Side-chain edits in a nanobody against a putative zinc ribbon domain-containing protein

The starting design was a nanobody (VHH): DVQLVESGGGLVQAGGSLRLSCAASGFTIYYYYMYWGRQAPGKGREWVSGIWGAIGFTAYASSVKGRFTISRDNAKNTLYLQMNNLKPEDTALYYCAKLKGPFFHVYDPDDYAYWGQGTQVTVSS

Its target was a putative zinc ribbon domain-containing protein, or possibly one domain of it: MDQTTKQMCESCGMPTDDKTSSKFDTRYCIYCQDQNTRVLKSKKEVREGSIQAAMRLMNKSRKEAEKMADEMMSKLPRWQTQKRIS

Backbone model:
């Protein structure tokens, strides 16, 4: 564990520390992984939350918010496609 | 404690340029969703531009796209807004903000963000 480096939540991009990192999987923050059930928020849930935030905070139409959410999330490790080696 | 201090505002003729700065302390700006907003007299707050943490994704309000550029200098822990081709309708108090939590969980920006005091930009015809 790198004691001097903050980590980024691989699902939502929020920085984490020992208080906000999930106790079950340090790749995720406590907002993305439920600390009681271990269940991760789905892509649909994170996407819908981002759409709602863009509409409320940024006064974007839903179409604009969807485009922005998809583009932003595509840059986060959890949502990136990896090649498989067979 | 989190502190955000804006500077670089002023009076400028239409068509001119200004560069706003937001000096941050109490946190490292690189990791957080940071944004610029503005408030014209007698109007509500308007989101202007944001930059999403370590991934560096940027976005702009349609009214400023192509004229304004958000950037940051991580060594100086400072957020910038380069404003070109300024118009009288850009006249406002400009402020920077830091979300307290993840972008997808914003219910009320005033409850979920730290705000600076703002810097005044006035664009004359």
């Amino acid at each position: 564990m790198d004691q001097t480096t903050k980590q980024m939540c691989e699902s939502c991009g929020m920085p984490t520390d020992d208080k906000t990192s999930s106790k079950f999987d340090t790749r995720y923050c406590i907002y993305c992984q439920d600390q009681n059930t271990r269940v991760l928020k789905s892509k649909k849930e994170v996407r819908e939350g981002s759409i709602q935030a863009a509409m409320r905070l940024m006064n974007k139409s839903r179409k604009e918010a969807e485009k922005m959410a998809d583009e932003m999330m595509s840059k986060l490790p959890r949502w990136q496609t990896q090649k498989r080696i067979s | 404690d989190v502190q955000l201090v804006e500077s670089g505002g002023g009076l400028v003729q239409a068509g001119g340029s200004l560069r706003l700065s937001c000096a941050a302390s109490g946190f490292t700006i690189y990791y957080y969703y940071m944004y610029w907003g503005r408030q014209a007299p007698g109007k509500g707050r308007e989101w202007v531009s944001g930059i999403w943490g370590a991934i560096g994704f940027t976005a702009y309000a349609s009214s400023v796209k192509g004229r304004f550029t958000i950037s940051r200098d991580n060594a100086k822990n400072t957020l910038y807004l380069q404003m070109n081709n300024l118009k009288p309708e850009d006249t406002a108090l400009y402020y920077c903000a830091k979300l307290k939590g993840p972008f997808f969980h914003v219910y009320d920006p005033d409850d979920y963000a730290y705000w600076g005091q703002g810097t005044q930009v006035t664009v004359s015809s």

Every structure and change in binding described here was computed, and none was measured. Numbering is sequential along each chain, not by an antibody scheme.

The nanobody sat against a largely hydrophobic surface. In CDR1, Tyr31 lay against target Lys6 and Pro15, while Tyr33 and Tyr35 joined framework Trp47 at target Leu57. In CDR2, Trp52, Ala54, Ile55 and Phe57 met target methionines. In CDR3, Pro102, Phe104 and His105 gathered around the target's own Tyr31, and Phe103 rested against its helices. Each variant was made from the best design so far, called the parent, and compared with it.

1. The combination p.Tyr32Gln + p.Tyr35Val + p.Ala54Gly + p.His105Phe was strongly disfavored by the calculation. In the parent, these residues had met target Pro15 (lightly), Leu57, Met8 and Tyr31, respectively. The variant could not be placed reliably. Shrinking binder positions 35 and 54 may have cost packing, but no edit can be singled out.

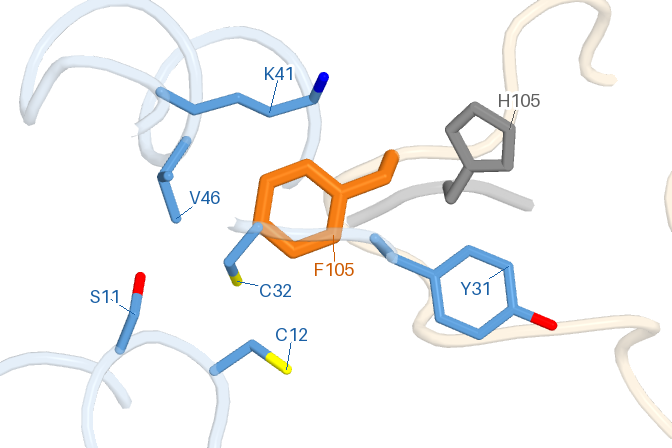
The p.His105Phe site, with the old side chain gray, the new one orange, and target residues including Tyr31, Cys32 and Lys41 blue. In every panel, a dashed line is a polar contact in that particular model; the description keeps to bonds found in a majority of the models.

2. Alone, p.Tyr107Arg was predicted to be severely damaging. The tyrosine had only grazed target Arg56, yet the variant had no dependable pose. So faint a contact does not explain the loss.

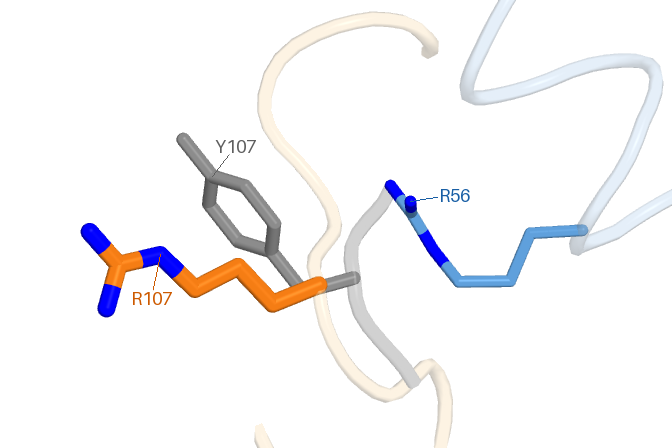
The p.Tyr107Arg edit beside target Arg56.

3. The calculation heavily disfavored p.Tyr32Asn + p.Pro102Leu + p.Tyr107Arg + p.Pro109Ser. Binder Pro102 had nestled against target Cys12, Met14 and Tyr31, while the other positions made marginal contact at most. The new pose was uncertain. Removing prolines may have loosened CDR3, but p.Tyr107Arg alone had already sufficed for a large loss in this parent.

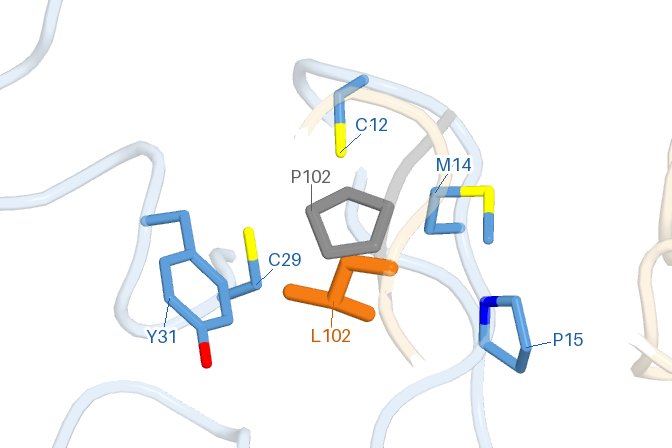
The p.Pro102Leu edit near target Cys12, Met14 and Tyr31.

4. For p.Tyr31Leu, the prediction was severe damage. The binder's ring had rested on target Lys6 and Pro15, and no trustworthy complex emerged without it. Aromatic faces stack well on proline, which a branched leucine probably could not imitate.

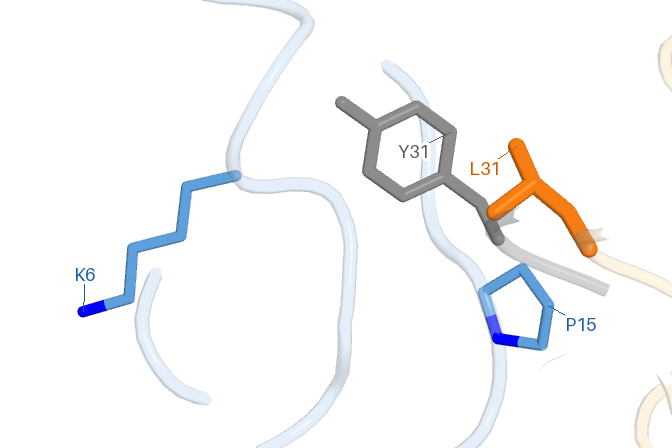
The p.Tyr31Leu edit with target Lys6 and Pro15.

5. Together, p.Tyr32Met + p.Tyr35Phe + p.Ile55Leu + p.Phe103Tyr were predicted to be highly damaging. Binder Phe103 had occupied a pocket lined by target Ser50, Ala53, Ala54, Leu57, Met58 and Met68. Burying a hydroxyl in such nonpolar surroundings may be costly, though the accompanying edits and an unresolved pose left the cause open.

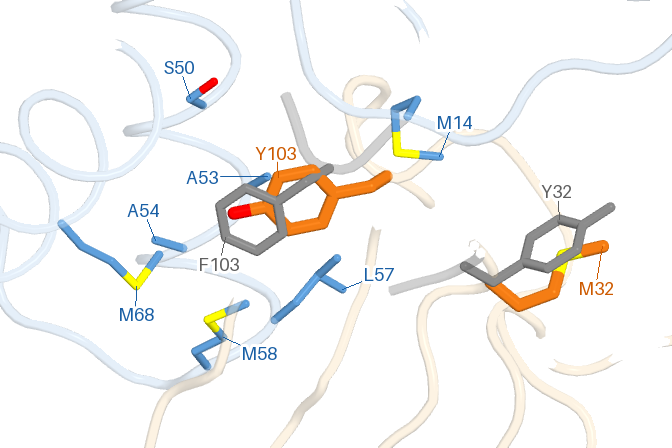
The p.Phe103Tyr and p.Tyr32Met edits, with target residues including Met14, Ala53, Ala54 and Met58.

6. The edit p.Trp52Tyr was sharply disfavored by the calculation. Tryptophan had touched target Met58, Met68 and Met72, whose flexible, sulfur-bearing chains generally suit aromatic rings. Tyrosine is aromatic too, but gave no reliable placement, so the contacts do not show what it disrupted.

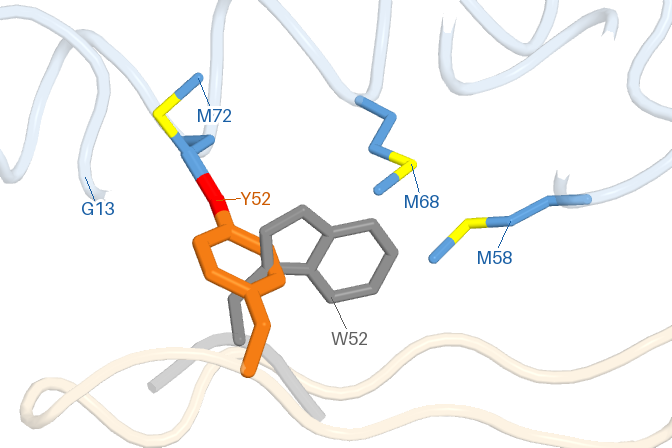
The p.Trp52Tyr edit among target Met58, Met68 and Met72.

7. With p.Phe103Leu, the predicted damage was large. Phenylalanine had reached from target Ser50 and Ala53 across to Met68, and the variant's position was uncertain. Leucine is also hydrophobic, which suggests that the pocket required the ring's size and shape as well.

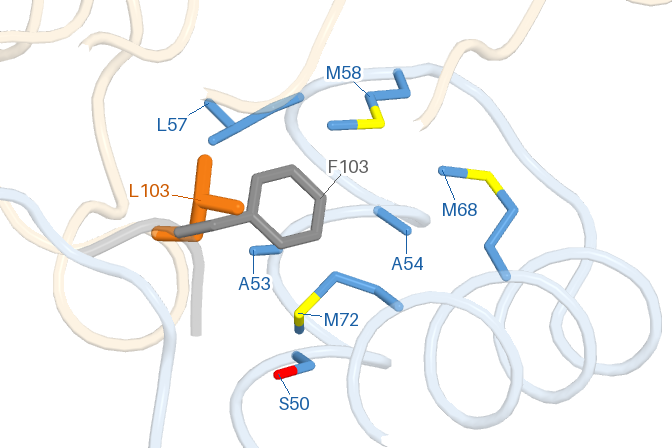
The p.Phe103Leu edit amid target Ser50, Ala53, Met58 and Met68.

8. The set p.Tyr32Phe + p.Ala54Val + p.Pro102Ile + p.Tyr107Arg was greatly disfavored by the calculation. Binder Ala54 had adjoined target Met8, and binder Pro102 the target loop bearing Cys12 and Met14. No credible pose remained. Branched replacements may have crowded these sites, but their effect cannot be separated from that of p.Tyr107Arg.

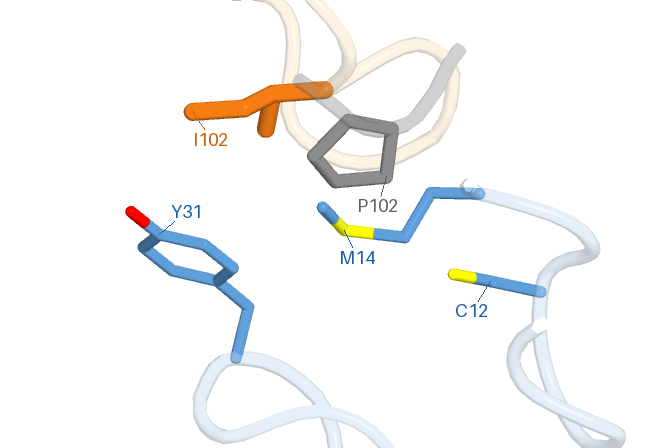
The p.Pro102Ile edit beside target Cys12, Met14 and Tyr31.

9. The truncation p.Phe57Ala was predicted to be very damaging. The ring had covered target Met68, Glu71, Met72 and Lys75. A methyl group presumably could not span that helical face, and the modelled complex became unreliable.

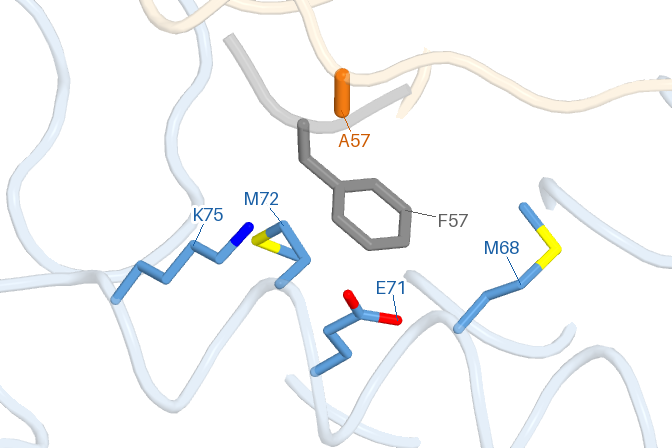
The p.Phe57Ala edit facing target Met68, Glu71, Met72 and Lys75.

10. The calculation strongly disfavored p.Tyr31Ile. As with leucine, removing the ring that met target Lys6 and Pro15 left the pose in doubt. Aliphatic bulk was apparently no substitute for tyrosine here.

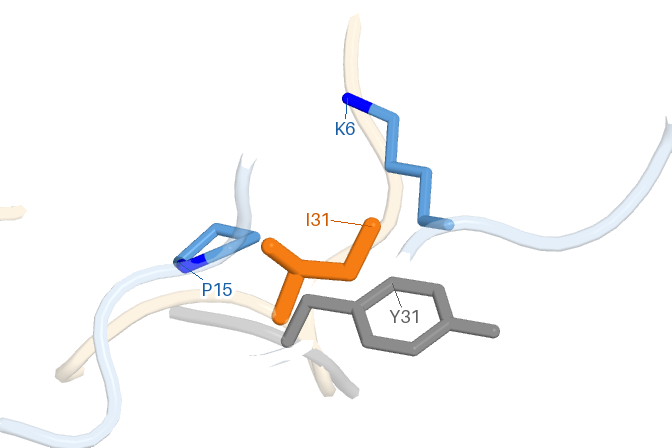
The p.Tyr31Ile variant laid onto the parent's pose, with target Lys6 and Pro15.

11. The calculation favored p.His105Arg. Arginine kept the histidine's contact with target Tyr31, despite lying near the like charge of target Lys41. Elsewhere, binder Tyr107 settled more firmly against target Arg56, which may have contributed. This variant became the parent.

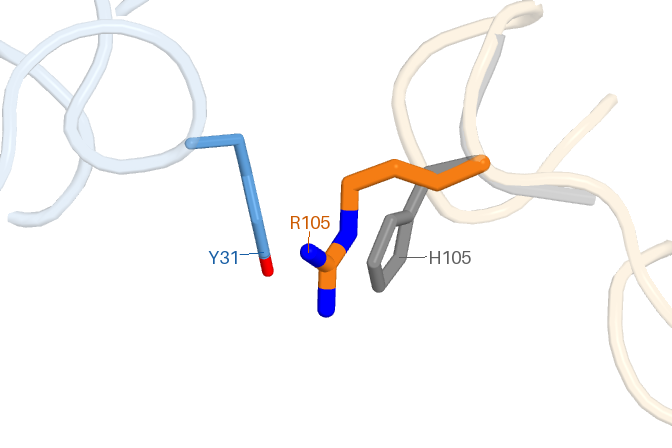
The p.His105Arg edit next to target Tyr31.

12. The edit p.Phe104Arg was predicted to be severely damaging. Phenylalanine had been enclosed by target Cys12, Tyr31, Cys32, Lys41, Val46, Gly49 and Ser50. A positive charge was probably unwelcome in a largely uncharged hollow edged by lysine, and no convincing pose was found.

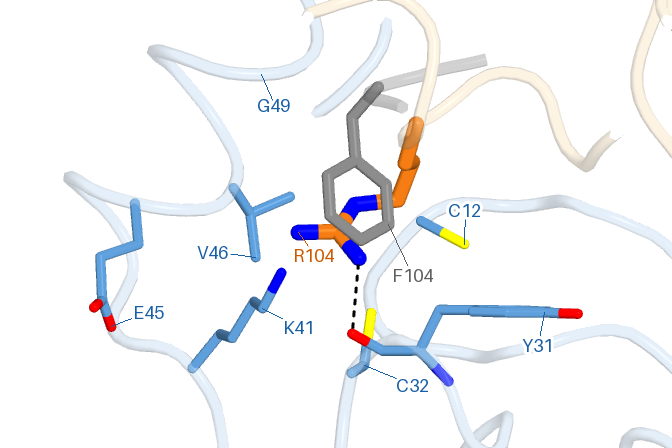
The p.Phe104Arg edit among target Tyr31, Cys32, Lys41 and Val46.

13. In combination, p.Thr28His + p.Tyr31Ile + p.Phe57Gln + p.Pro102Ile were heavily disfavored by the calculation. Binder Thr28 had hydrogen-bonded to target Asp2, and the other residues had met target Pro15, Met68 and Met14, respectively, among other partners. The variant could not be positioned with confidence. Only p.Tyr31Ile had been tried alone, and it might account for much of the loss.

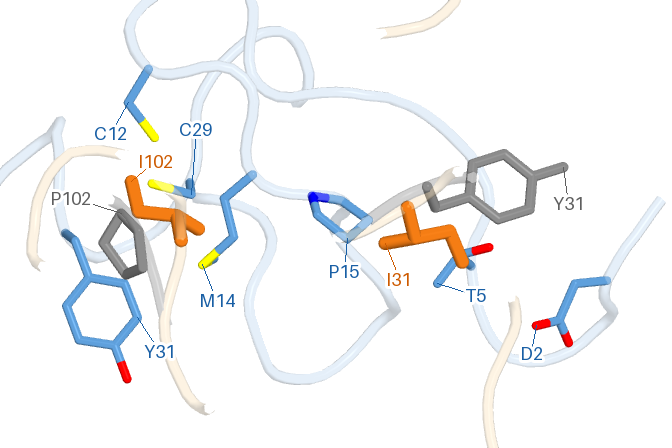
The p.Tyr31Ile and p.Pro102Ile edits laid onto the parent's pose, near target Thr5, Met14, Pro15 and Tyr31.

14. The edit p.Thr58Ile was predicted to be advantageous. Neither side chain touched the target consistently, so the contacts do not explain the gain. An indirect effect on the shape of CDR2 is possible. Ile58 was carried forward alongside Arg105.

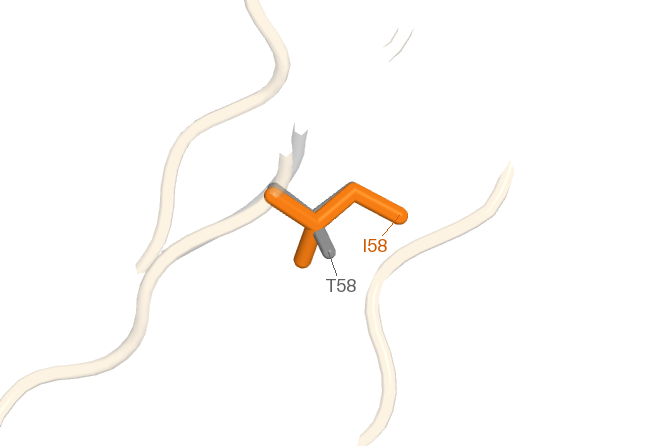
The p.Thr58Ile edit, with no target residue close enough to be drawn.

15. Made in this parent, p.Phe103Leu was strongly disfavored by the calculation. Leucine kept target Ala53 and Met58 and reached Met72, but lost Ser50, Ala54 and Met68, suggesting an underfilled pocket. Binder Tyr33 and Tyr60 gained hydrogen bonds to the target, while packing was lost at target Leu57 and Arg56. The new bonds apparently could not compensate.

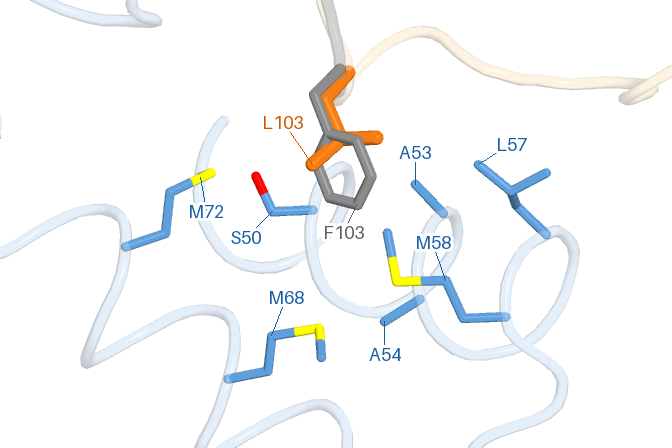
The p.Phe103Leu edit with target Ala53, Ala54, Met58 and Met72.

16. The set p.Trp52Asn + p.Arg105Lys + p.Tyr107Arg + p.Asp108Asn was favored by the calculation. Binder Asn52, Lys105 and Asn108 made no lasting contact, and Arg107 only skimmed target Gly49, Gln52 and Arg56. CDR2 also lost some packing at target Met8 and Lys75. However, target Met58 and Met72, formerly against the tryptophan, now met binder Tyr33 and Phe103, respectively, and the backbone of binder Tyr60 hydrogen-bonded to target Lys60. The interface may have reseated, though no single edit can be credited. All were carried forward, including p.Tyr107Arg, whose earlier cost may have depended on its neighbors.

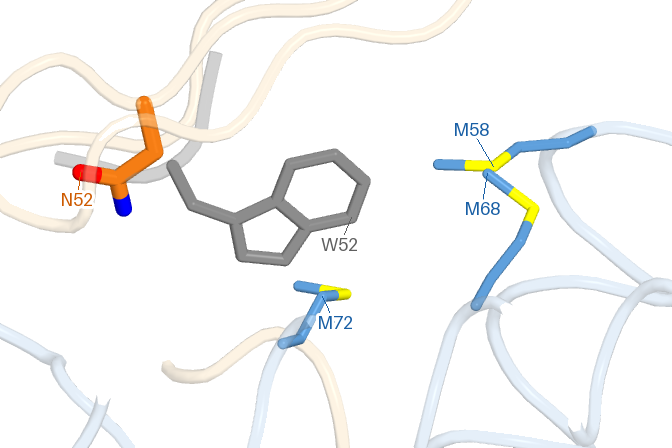
The p.Trp52Asn edit opposite target Met58, Met68 and Met72.

17. For p.Arg107Gly, large damage was predicted. Glancing contacts with target Gly49 and Gln52 disappeared, leaving a light touch on Arg56. That hardly explains the size of the effect, although glycine may have made CDR3 too flexible.

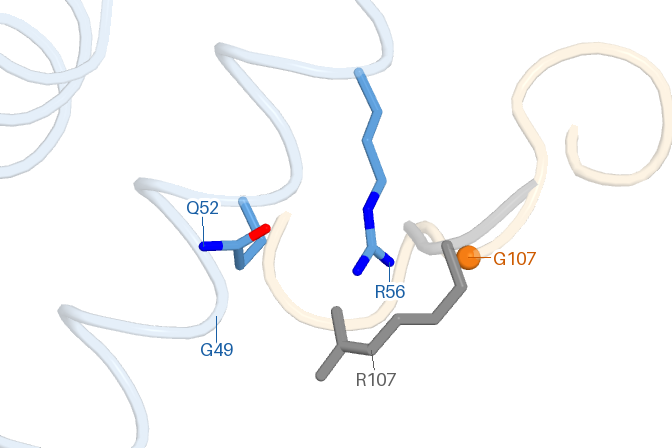
The p.Arg107Gly edit near target Gly49, Gln52 and Arg56.

18. The calculation greatly disfavored p.Pro102Tyr. Proline had fitted against target Cys12, Met14 and Tyr31, and its replacement gave no dependable complex. As with the sets containing leucine or isoleucine here, the result is consistent with a need for a compact residue that restrains the backbone.

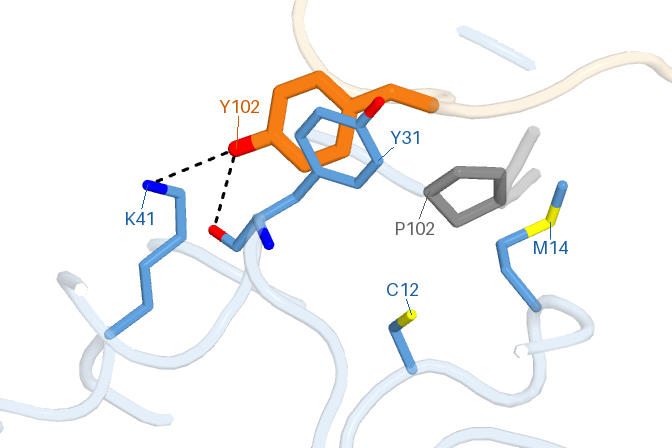
The p.Pro102Tyr edit with target Cys12, Met14, Tyr31 and Lys41.

19. Together, p.Phe27Glu + p.Tyr35Trp + p.Gly101Tyr + p.Val106Pro were predicted to be damaging. Each new residue gained something: Glu27 a salt bridge to target Lys6, Trp35 contact with target Met58, Tyr101 packing against target Tyr31, and Pro106 a backbone hydrogen bond to target Arg56. But Glu27 also approached the like charge of target Asp17, and the pose shifted, parting binder Trp47, Tyr60 and Phe103 from target Leu57, Lys60 and Ser50, respectively. Those costs may have outweighed the gains, and the parent was retained.

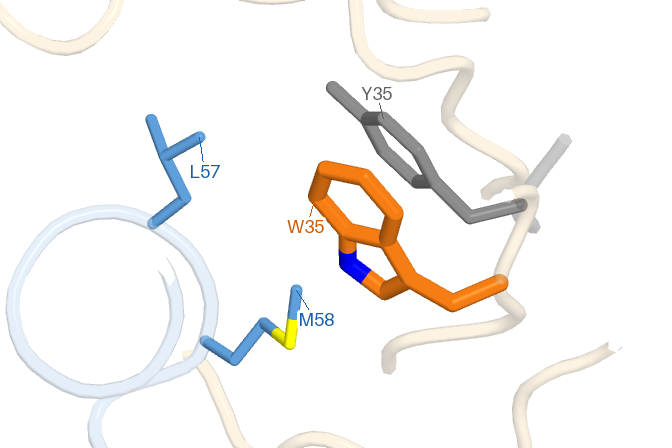
The p.Tyr35Trp edit beside target Leu57 and Met58.

The best design overall was variant 16, which differed from the start by p.Trp52Asn + p.Thr58Ile + p.His105Lys + p.Tyr107Arg + p.Asp108Asn. The calculation strongly favored it over the starting design and modelled its interface with confidence.

Its sequence was: DVQLVESGGGLVQAGGSLRLSCAASGFTIYYYYMYWGRQAPGKGREWVSGINGAIGFIAYASSVKGRFTISRDNAKNTLYLQMNNLKPEDTALYYCAKLKGPFFKVRNPDDYAYWGQGTQVTVSS

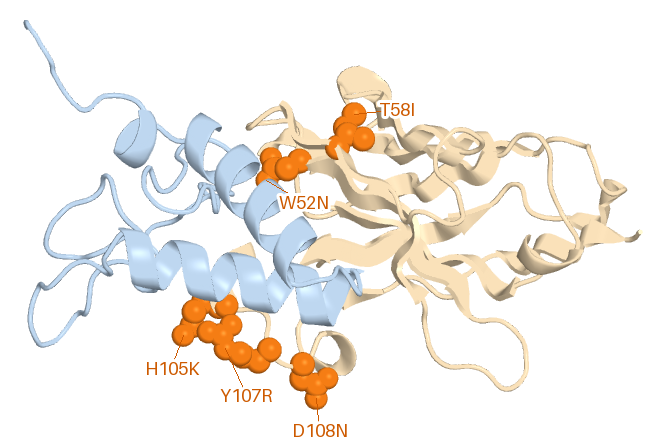
The whole final complex, with the target pale blue, the binder pale orange, and side chains that differ from the start as orange spheres.

Against this target, the predictions favor a hydrophobic CDR3 core: compact Pro102 against target Cys12, Met14 and Tyr31, Phe103 among the target's helical alanines and methionines, and Phe104 in the hollow by target Cys32 and Val46. They also favor aromatic rings at binder position 31, over target Pro15, and position 57, over target Met68 and Met72. In the best model, binder Tyr33, Tyr35 and Trp47 covered target Leu57 and Met58.

The predicted gains came outside that core, from binder Ile58, a basic residue at 105, and Asn52, Arg107 and Asn108 introduced together with Lys105. The calculations argue against trading the rings at binder positions 31, 57 and 103 for aliphatic side chains, and against arginine at 104, bulk at 102, tyrosine at 52 or glycine at 107. They also gave no net reward for extra polar contacts that came with poorer packing around position 103.